The target was the antibiotic biosynthesis monooxygenase from Bacillaceae.

Target sequence: MIRVVCKAKLKPGVNIEEYLEIAREVVLETRKEKGCIMYTLHEDINDPSILTTLEEWEDEESINQHNKSKHILRMVPELRKLRESTEINLYKEVK

Starting nanobody sequence: QVQLQESGGGLVQAGGSLRLSCAASGNISSLYWIGWYRQAPGKEREFVAAITINGSTDYADSVKGRFTISRDNAKNTVYLQMNSLKPEDTAVYYCASNRLDYWGQGTQVTVSS

Folding the sequences together gives this model.
Amino acid sequence: MIRVVCKAKLKPGVNIEEYLEIAREVVLETRKEKGCIMYTLHEDINDPSILTTLEEWEDEESINQHNKSKHILRMVPELRKLRESTEINLYKEVK
Amino acid sequence: QVQLQESGGGLVQAGGSLRLSCAASGNISSLYWIGWYRQAPGKEREFVAAITINGSTDYADSVKGRFTISRDNAKNTVYLQMNSLKPEDTAVYYCASNRLDYWGQGTQVTVSS
Repeated sequence: MIRVVCKAKLKPGVNIEEYLEIAREVVLETRKEKGCIMYTLHEDINDPSILTTLEEWEDEESINQHNKSKHILRMVPELRKLRESTEINLYKEVK
Repeated sequence: QVQLQESGGGLVQAGGSLRLSCAASGNISSLYWIGWYRQAPGKEREFVAAITINGSTDYADSVKGRFTISRDNAKNTVYLQMNSLKPEDTAVYYCASNRLDYWGQGTQVTVSS
């Protein structure tokens, strides 16, 4: 199991609801992927321009299929136009 | 911020070979996935090949056996070795990373018959 944190900071003055409309569709399509265990969208408690997905994937191959998927290819370019920055970190549990 | 820069494109005769490079700079420690995409005129951008930080690779069916993706961690560079090129491989080739958040500007590959 691989856990992912994808933290996006939106550009100043961006309509957050415009971003959320696209991001919610990404969430819906991603949850249909075979190796997707969890994919949830969150707002930072202190800064509504910081939007983060918390994710769980079965394995590295599931993440590979996600990265090459048609819905990511179609929708992420639109999200990128609204983002100032993105940080993605992958984790495995330490037992 | 990550910057990606492609190089190695050009004109080649059918059956020939090219090696594309994707050089990464900036906050490269955050890169876990690098892929190649291509776009021919009038067509949608399509997946070609990918490599993960652990060295696992994936290829589109149309290029399997002809293209090889590899990584040189010391140079922070991903290569696409393209052999047995066909006119159908003519496209602008892009490298991208991490959910397609980072893209290069593209390099033209033209395969003449």

Every structure and every effect on binding described here was computed, not measured.

Given two substitutions, tyrosine 32 to leucine and aspartate 58 to glutamate, the first mutant was expected to bind less well than the starting design. The binder's Tyr32, in CDR1, had rested on a hydrophobic patch formed by target Ile63, Ile88 and Leu90. Its Asp58, in CDR2, had made a hydrogen bond to target Asn64 and a salt bridge to Lys68. The mutant could not be placed reliably, and neither change could be singled out. The starting design remained the current lead.

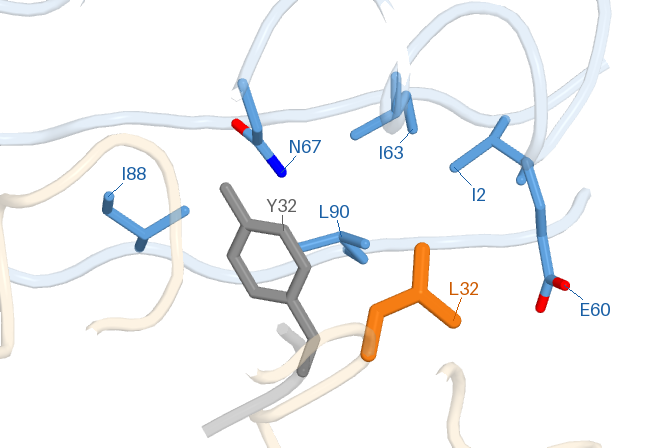
Tyrosine 32 to leucine, with the old side chain in gray, the new one in orange and target residues, including Ile63, Ile88 and Leu90, in blue. Only one of the repeated predictions is pictured each time, with dashes for its possible hydrogen bonds; the text goes by what most predictions agree on, which may be fewer bonds.

In terms of predicted binding, tyrosine 32 to valine with aspartate 101 to valine was neither a clear gain nor a loss. Binder Val32 only grazed target Leu90. In CDR3, Val101 gave up a salt bridge to target Arg83 and a backbone hydrogen bond to Arg80, settling against Thr86 and Ile88 instead. New packing may have offset the losses, but the pair was not kept.

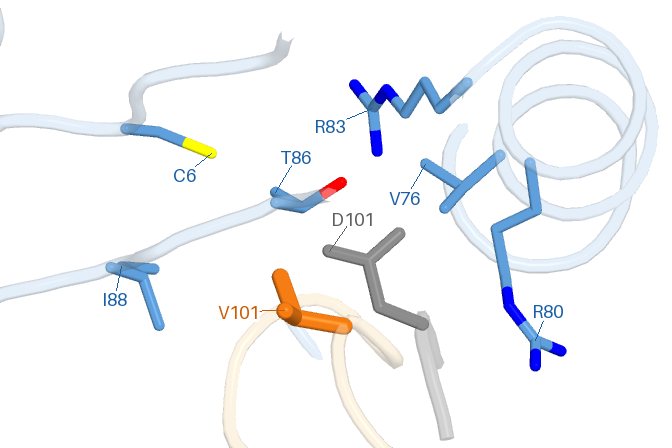
Aspartate 101 to valine, near target Arg80, Arg83, Thr86 and Ile88.

As a result of changing aspartate 58 to threonine alone, predicted affinity decreased. No dependable bound structure emerged, but threonine lacks the charge needed for a salt bridge with target Lys68, which could account for the loss. The binder kept Asp58.

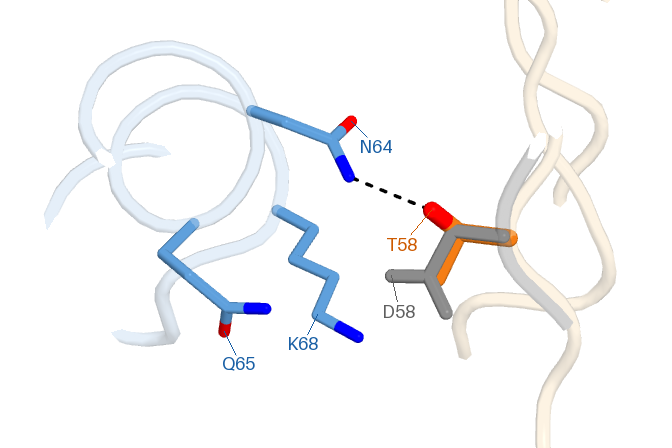
Aspartate 58 to threonine, beside target Asn64, Gln65 and Lys68.

The binder was next altered by tyrosine 32 to glycine, aspartate 58 to proline and aspartate 101 to serine. Its modelled grip loosened greatly, and its position on the target became uncertain. These substitutions removed the ring on the hydrophobic patch and the charges facing target Lys68 and Arg83, while glycine and proline can also disturb a loop's shape. Any of these could have contributed.

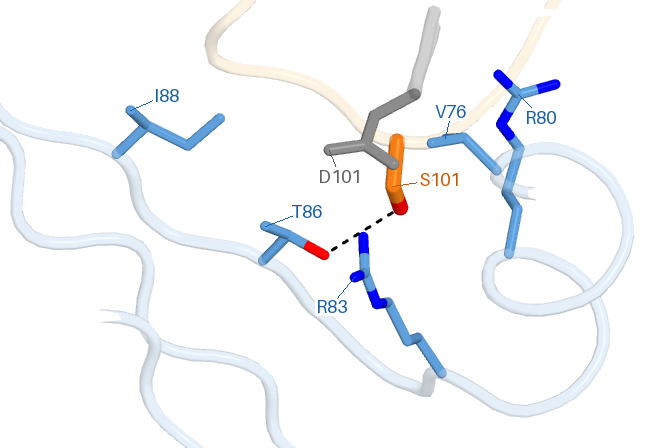
Aspartate 101 to serine, near target Arg80, Arg83 and Thr86.

The computed affinity of a mutant combining leucine 100 to lysine with aspartate 101 to glutamate came out far behind the current lead. The binder's Leu100, in CDR3, had nestled against Ile72 and Leu73 on a target helix. Burying a charged lysine there would plausibly be costly, although with two changes and no trustworthy structure, this mutant alone could not establish the cause.

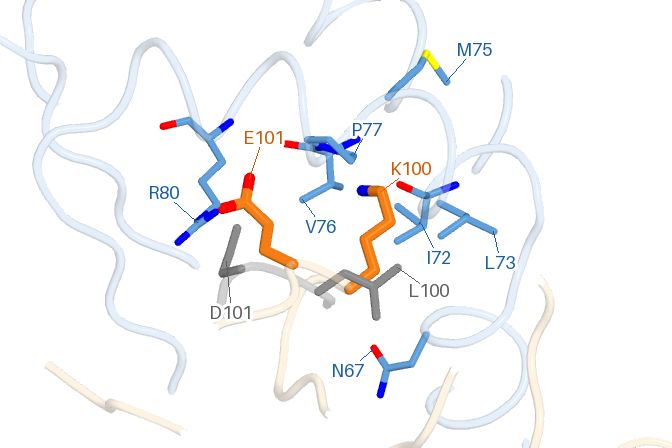
Leucine 100 to lysine and aspartate 101 to glutamate, overlaid on the earlier design's pose near target Ile72, Leu73 and Arg80.

Carrying threonine 52 to asparagine and arginine 99 to isoleucine, the binder was predicted to attach less firmly. Its Thr52, in CDR2, had hydrogen-bonded to target Glu60. Its Arg99, in CDR3, had formed a salt bridge with target Glu55, hydrogen-bonded to His66 and lain against His66 and Ile88. The mutant had no convincing placement, so what replaced those contacts was unknown.

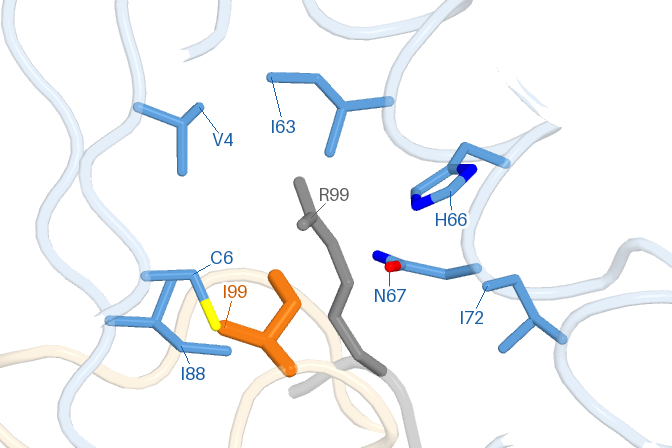
Arginine 99 to isoleucine, overlaid on the earlier design's pose near target His66, Asn67 and Ile88.

With arginine 99 to tyrosine and aspartate 101 to asparagine, the next mutant was expected to fall short of the current lead. Binder Tyr99 fitted among target residues including Val4, Ile63 and His66, and hydrogen-bonded to Glu55 and Trp57. Binder Asn101 hydrogen-bonded to target Arg83. However, the salt bridges at both positions were gone, as was the contact between binder Trp103 and target Leu73. The extra packing apparently did not compensate.

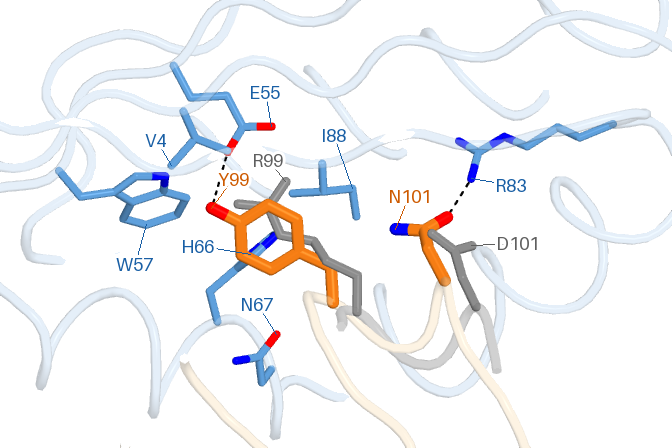
Arginine 99 to tyrosine and aspartate 101 to asparagine, with target Glu55, Trp57, His66 and Arg83.

For predicted binding, aspartate 101 to glutamate on its own was a large improvement. Binder Glu101 preserved the salt bridge to target Arg83 and the backbone hydrogen bond to Arg80, and added packing and a hydrogen bond at Thr86. One extra methylene seemed to let the acid reach the target's strand without abandoning its charged partner. This also pointed to lysine as the problem in the earlier pairing with position 100. The mutant became the current lead.

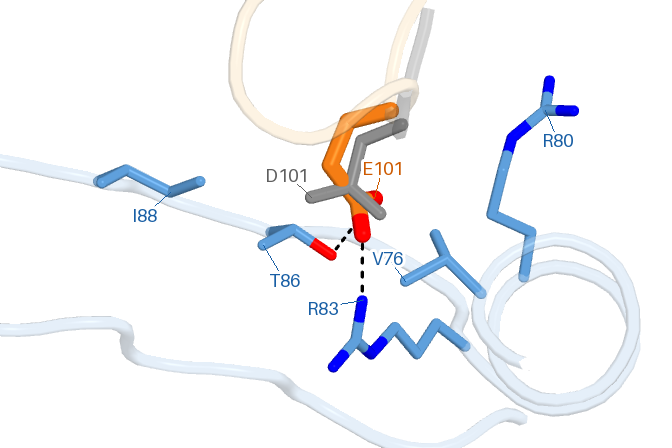
Aspartate 101 to glutamate, beside target Arg80, Arg83 and Thr86.

Following tryptophan 33 to tyrosine and asparagine 98 to phenylalanine, computed affinity fell. In CDR1, Trp33 had hydrogen-bonded to target Asn64 and lain along Asn64, Asn67 and Lys68, whereas tyrosine reached only Asn67. In CDR3, Phe98 covered target Ile63, Ile88 and Leu90, but binder Tyr32 lost its hold on Ile63 and Ile88. The new ring may partly have displaced existing packing.

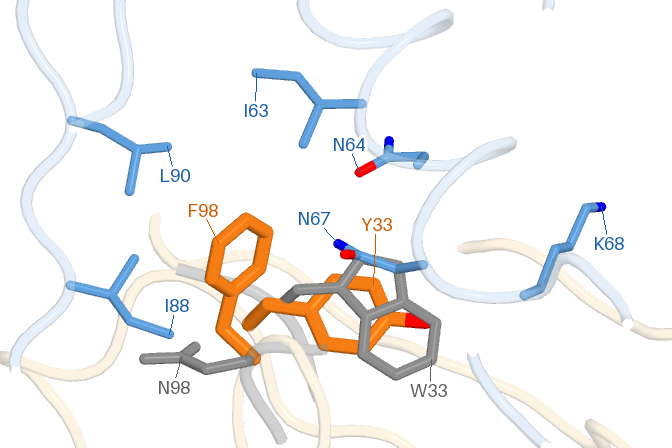
Tryptophan 33 to tyrosine and asparagine 98 to phenylalanine, with target Ile63, Asn64, Asn67 and Ile88.

A single substitution, arginine 99 to histidine, loosened the binder's predicted grip. Histidine still touched target His66 and Ile88, and traded the salt bridge with Glu55 for a hydrogen bond. Elsewhere, binder Glu101 lost its hydrogen bond to target Thr86, and binder Tyr32 left target Ile88. The cost may therefore have come through neighboring contacts.

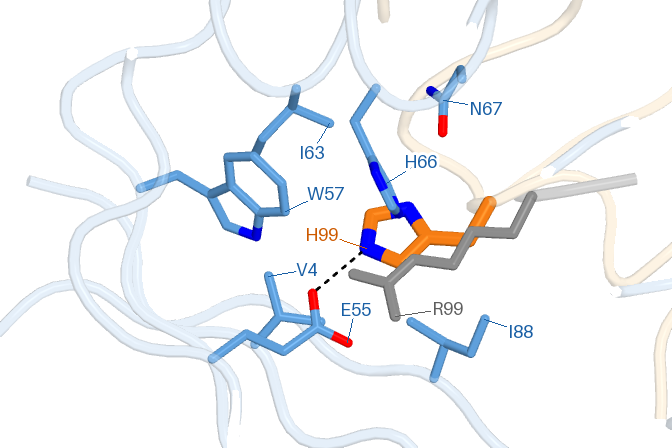
Arginine 99 to histidine, among target Glu55, His66, Asn67 and Ile88.

Set against the current lead, the arginine 99 to glutamate mutant came out ahead in predicted affinity. This was surprising, because it replaced a salt bridge with a negative charge close to target Glu55. Binder Glu99 retained the packing against target His66 and Ile88 and the backbone hydrogen bond to Asn67. Meanwhile, binder Asn98 and Glu101 gained packing against target Ile88, and the latter against Arg80 too. The loop may have seated better, though the contacts did not explain why the like charges were tolerated. Glu99 was carried forward.

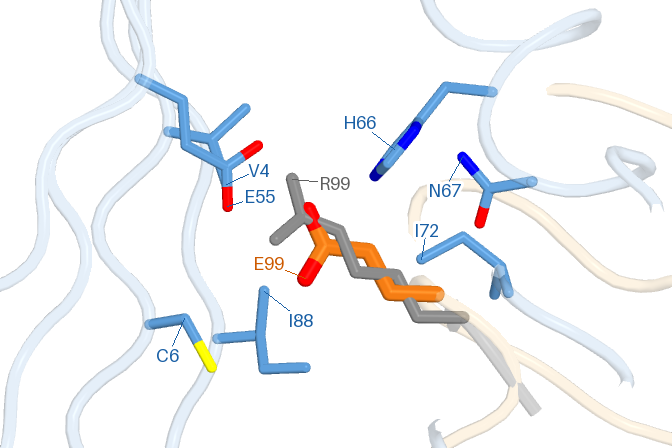
Arginine 99 to glutamate, among target Glu55, His66, Asn67 and Ile88.

Bearing asparagine 54 to glutamine and glutamate 101 to tyrosine, the binder was expected to hold on less firmly. In CDR2, Gln54 still touched target Glu60 but lost the hydrogen bond to it. Binder Tyr101 reached target Cys6, Val76 and Leu79 and hydrogen-bonded to Arg83, at the price of the salt bridge and the bond to Thr86. The lost polar contacts seemed to be worth more than the added hydrophobic ones.

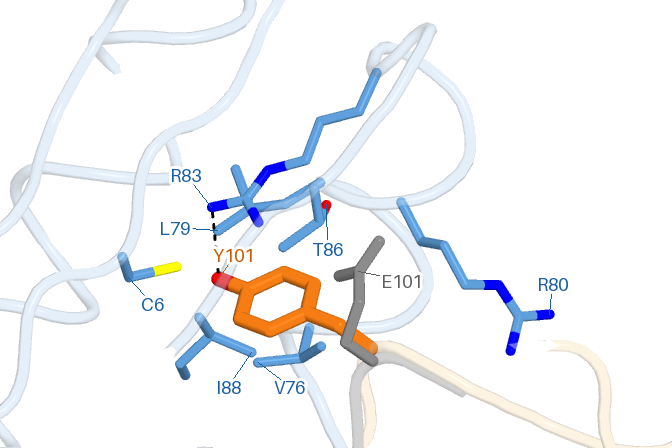
Glutamate 101 to tyrosine, with target Cys6, Val76, Leu79, Arg83 and Thr86.

Given tryptophan 33 to tyrosine alone, the mutant was predicted to fall far short of the current lead. Tyrosine again touched target Asn67 but neither bonded to nor rested on Asn64. Binder Asp58 also lost its hydrogen bond to that asparagine, and binder Tyr32 slipped off target Ile88. Tryptophan's broad ring and NH group probably supplied a geometry that tyrosine could not copy.

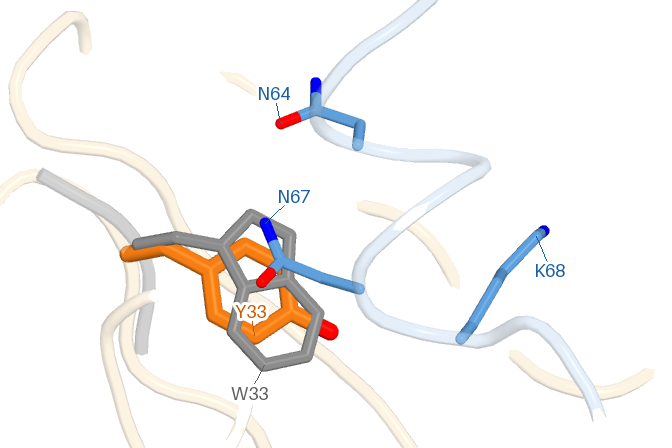
Tryptophan 33 to tyrosine, beside target Asn64, Asn67 and Lys68.

In terms of modelled binding, combining asparagine 54 to histidine, asparagine 98 to methionine and tyrosine 102 to tryptophan was a step forward. Binder His54 only brushed target Glu60, but Met98 spread across target Ile63, Ile88 and Leu90. In CDR3, Trp102 exchanged a hydrogen bond to the backbone of target Thr86 for packing against Thr86 and Ile88. CDR1 also joined in, with binder Asn27 and Ser29 meeting target Asn89 and binder Ser30 bonding to the backbone of target Ile88. Better coverage of this region was a plausible cause, though no single substitution could be credited. All three entered the current lead.

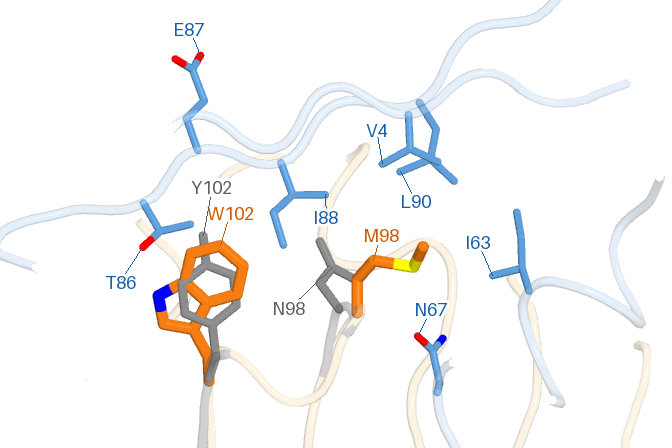
Asparagine 98 to methionine and tyrosine 102 to tryptophan, with target Ile63, Thr86, Ile88 and Leu90.

As a result of tryptophan 33 to histidine, glutamate 101 to glutamine and tryptophan 102 to lysine, predicted affinity dropped sharply. No reliable complex was available to inspect. The changes removed the large rings facing target Asn64 and Ile88, along with the charge paired with Arg83, so several explanations were possible.

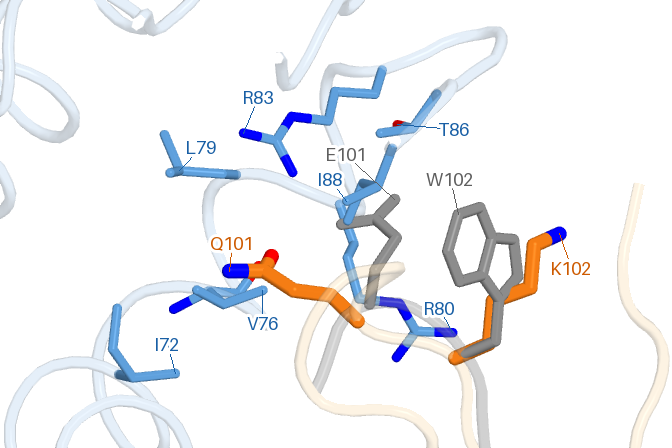
Glutamate 101 to glutamine and tryptophan 102 to lysine, overlaid on the earlier design's pose near target Arg83, Thr86 and Ile88.

The binder was then changed by leucine 100 to phenylalanine, and its computed grip became much weaker. The ring kept contact with target Ile72 and Leu73 and extended to Val76 and Pro77. Yet binder Ser30 and Met98 lost their contacts with target Ile88, and binder Glu101 no longer lay against target Arg80. The bulkier residue may have nudged the rest of the interface out of position.

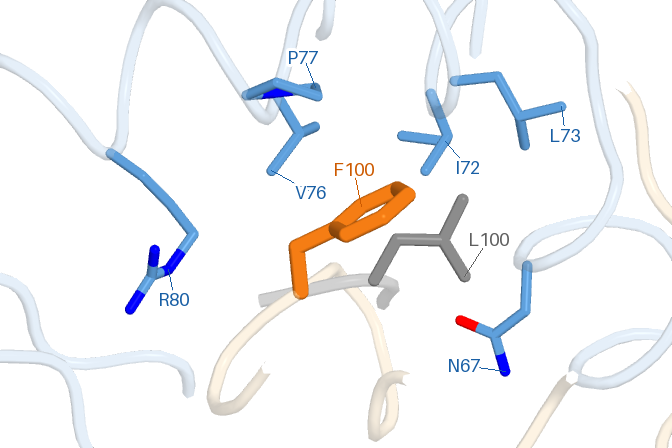
Leucine 100 to phenylalanine, beside target Ile72, Leu73, Val76 and Pro77.

The predicted affinity of a mutant with tyrosine 32 to phenylalanine and serine 56 to tyrosine came out ahead. In the current lead, both original residues had hydrogen-bonded to target Glu60. Those bonds disappeared, but binder Phe32 stayed against target Glu60, Ile63 and Leu90, while Tyr56, in CDR2, lay against target Glu61 and Asn64. Binder His54 also gained packing against target Glu60. Broader contact with this helix may have outweighed the lost bonds, and both substitutions were kept.

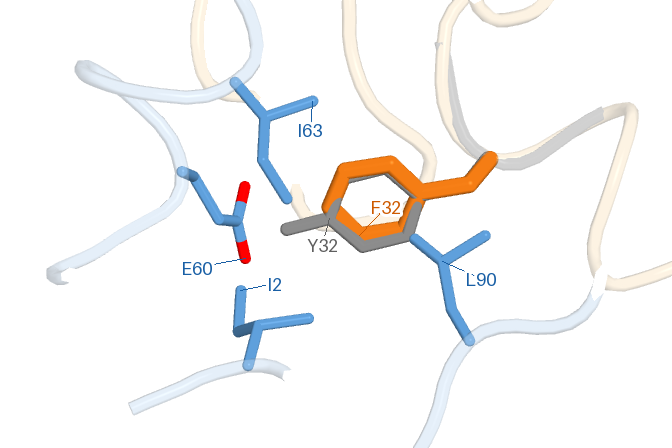
Tyrosine 32 to phenylalanine, with target Ile2, Glu60, Ile63 and Leu90.

Carrying serine 29 to isoleucine, phenylalanine 32 to methionine and leucine 100 to arginine, the binder was predicted to attach far less firmly. Its Arg100 still lay against target Ile72 and Leu73 and bonded to the backbone of Asn67 and Ser69. The visible damage was in CDR1, where Ile29 and Met32 made no lasting contact, and Asn27 and Ser30 lost their hydrogen bonds to the target's strand. Which substitution caused this was unclear.

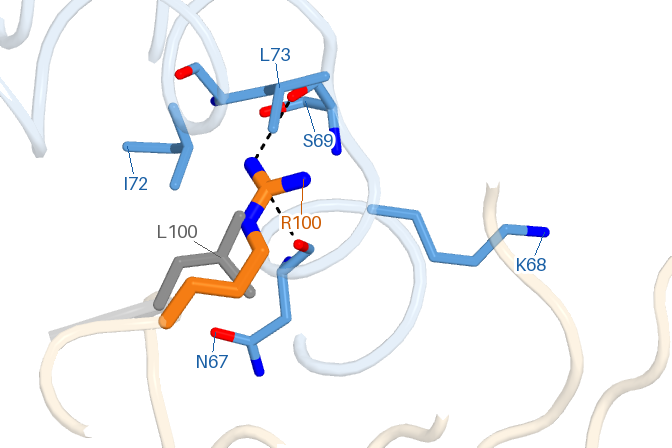
Leucine 100 to arginine, near target Asn67, Ser69, Ile72 and Leu73.

Given histidine 54 to asparagine, a return to the starting residue, the mutant was expected to roughly equal the current lead. Both side chains touched target Glu60 and hydrogen-bonded to it, suggesting that either could do the job. The binder kept His54.

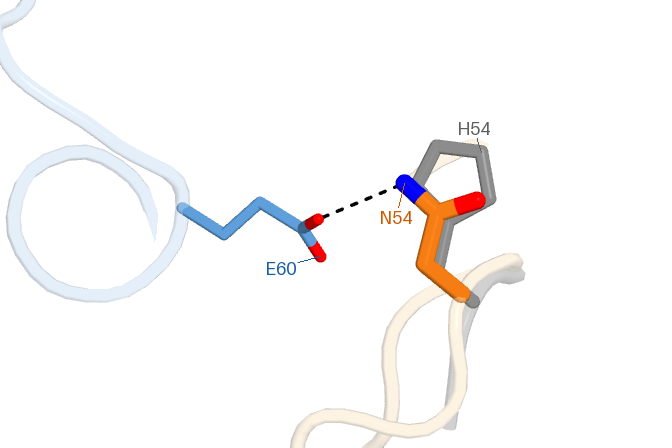
Histidine 54 to asparagine, beside target Glu60.

The best design overall carried seven substitutions: tyrosine 32 to phenylalanine, asparagine 54 to histidine, serine 56 to tyrosine, asparagine 98 to methionine, arginine 99 to glutamate, aspartate 101 to glutamate and tyrosine 102 to tryptophan. It was predicted to bind far better than the starting nanobody, with a confidently modelled interface.

Final sequence: QVQLQESGGGLVQAGGSLRLSCAASGNISSLFWIGWYRQAPGKEREFVAAITIHGYTDYADSVKGRFTISRDNAKNTVYLQMNSLKPEDTAVYYCASMELEWWGQGTQVTVSS

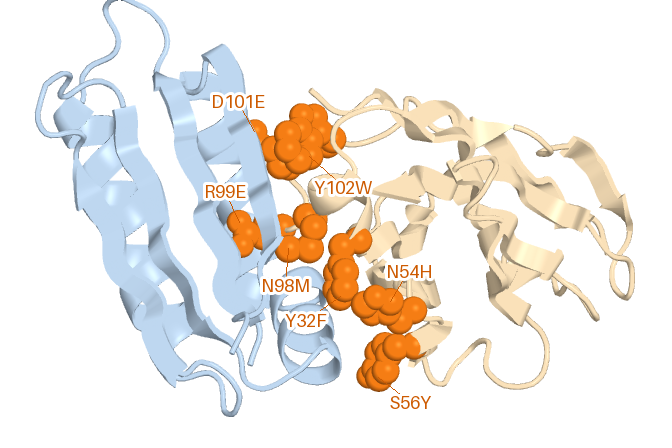
The whole final complex, with the target in pale blue, the binder in pale orange and the side chains that differ from the start as orange spheres.

Along the target helix from Glu60 to Lys68, the predictions favored aromatic packing supported by polar contacts. Binder Trp33 against target Asn64 and Asn67 was especially important, as its replacement showed, and aspartate at binder position 58 suited target Lys68. Binder Thr52 and either histidine or asparagine at 54 supplied hydrogen bonds to target Glu60, with binder Tyr56 packing nearby. The framework residues Tyr37, Phe47 and Trp103 contacted this helix or target Leu73, but were never varied.

Over target Ile63, Thr86, Ile88 and Leu90, the predictions favored hydrophobic cover from binder Phe32, Met98 and Trp102, although each arrived alongside other changes. The evidence was more direct for three other CDR3 positions: glutamate at 101 to span target Arg83 and Thr86, leucine at 100 against target Ile72 and Leu73, and glutamate over arginine or histidine at 99, despite the nearby target Glu55.

The predictions argued against a smaller ring at binder position 33, a bulkier or positively charged residue at 100, and giving up Asp58 or Glu101. They also cautioned against judging a side chain by its own contacts, since several that touched more of the target appeared in poorer mutants that had lost contacts elsewhere.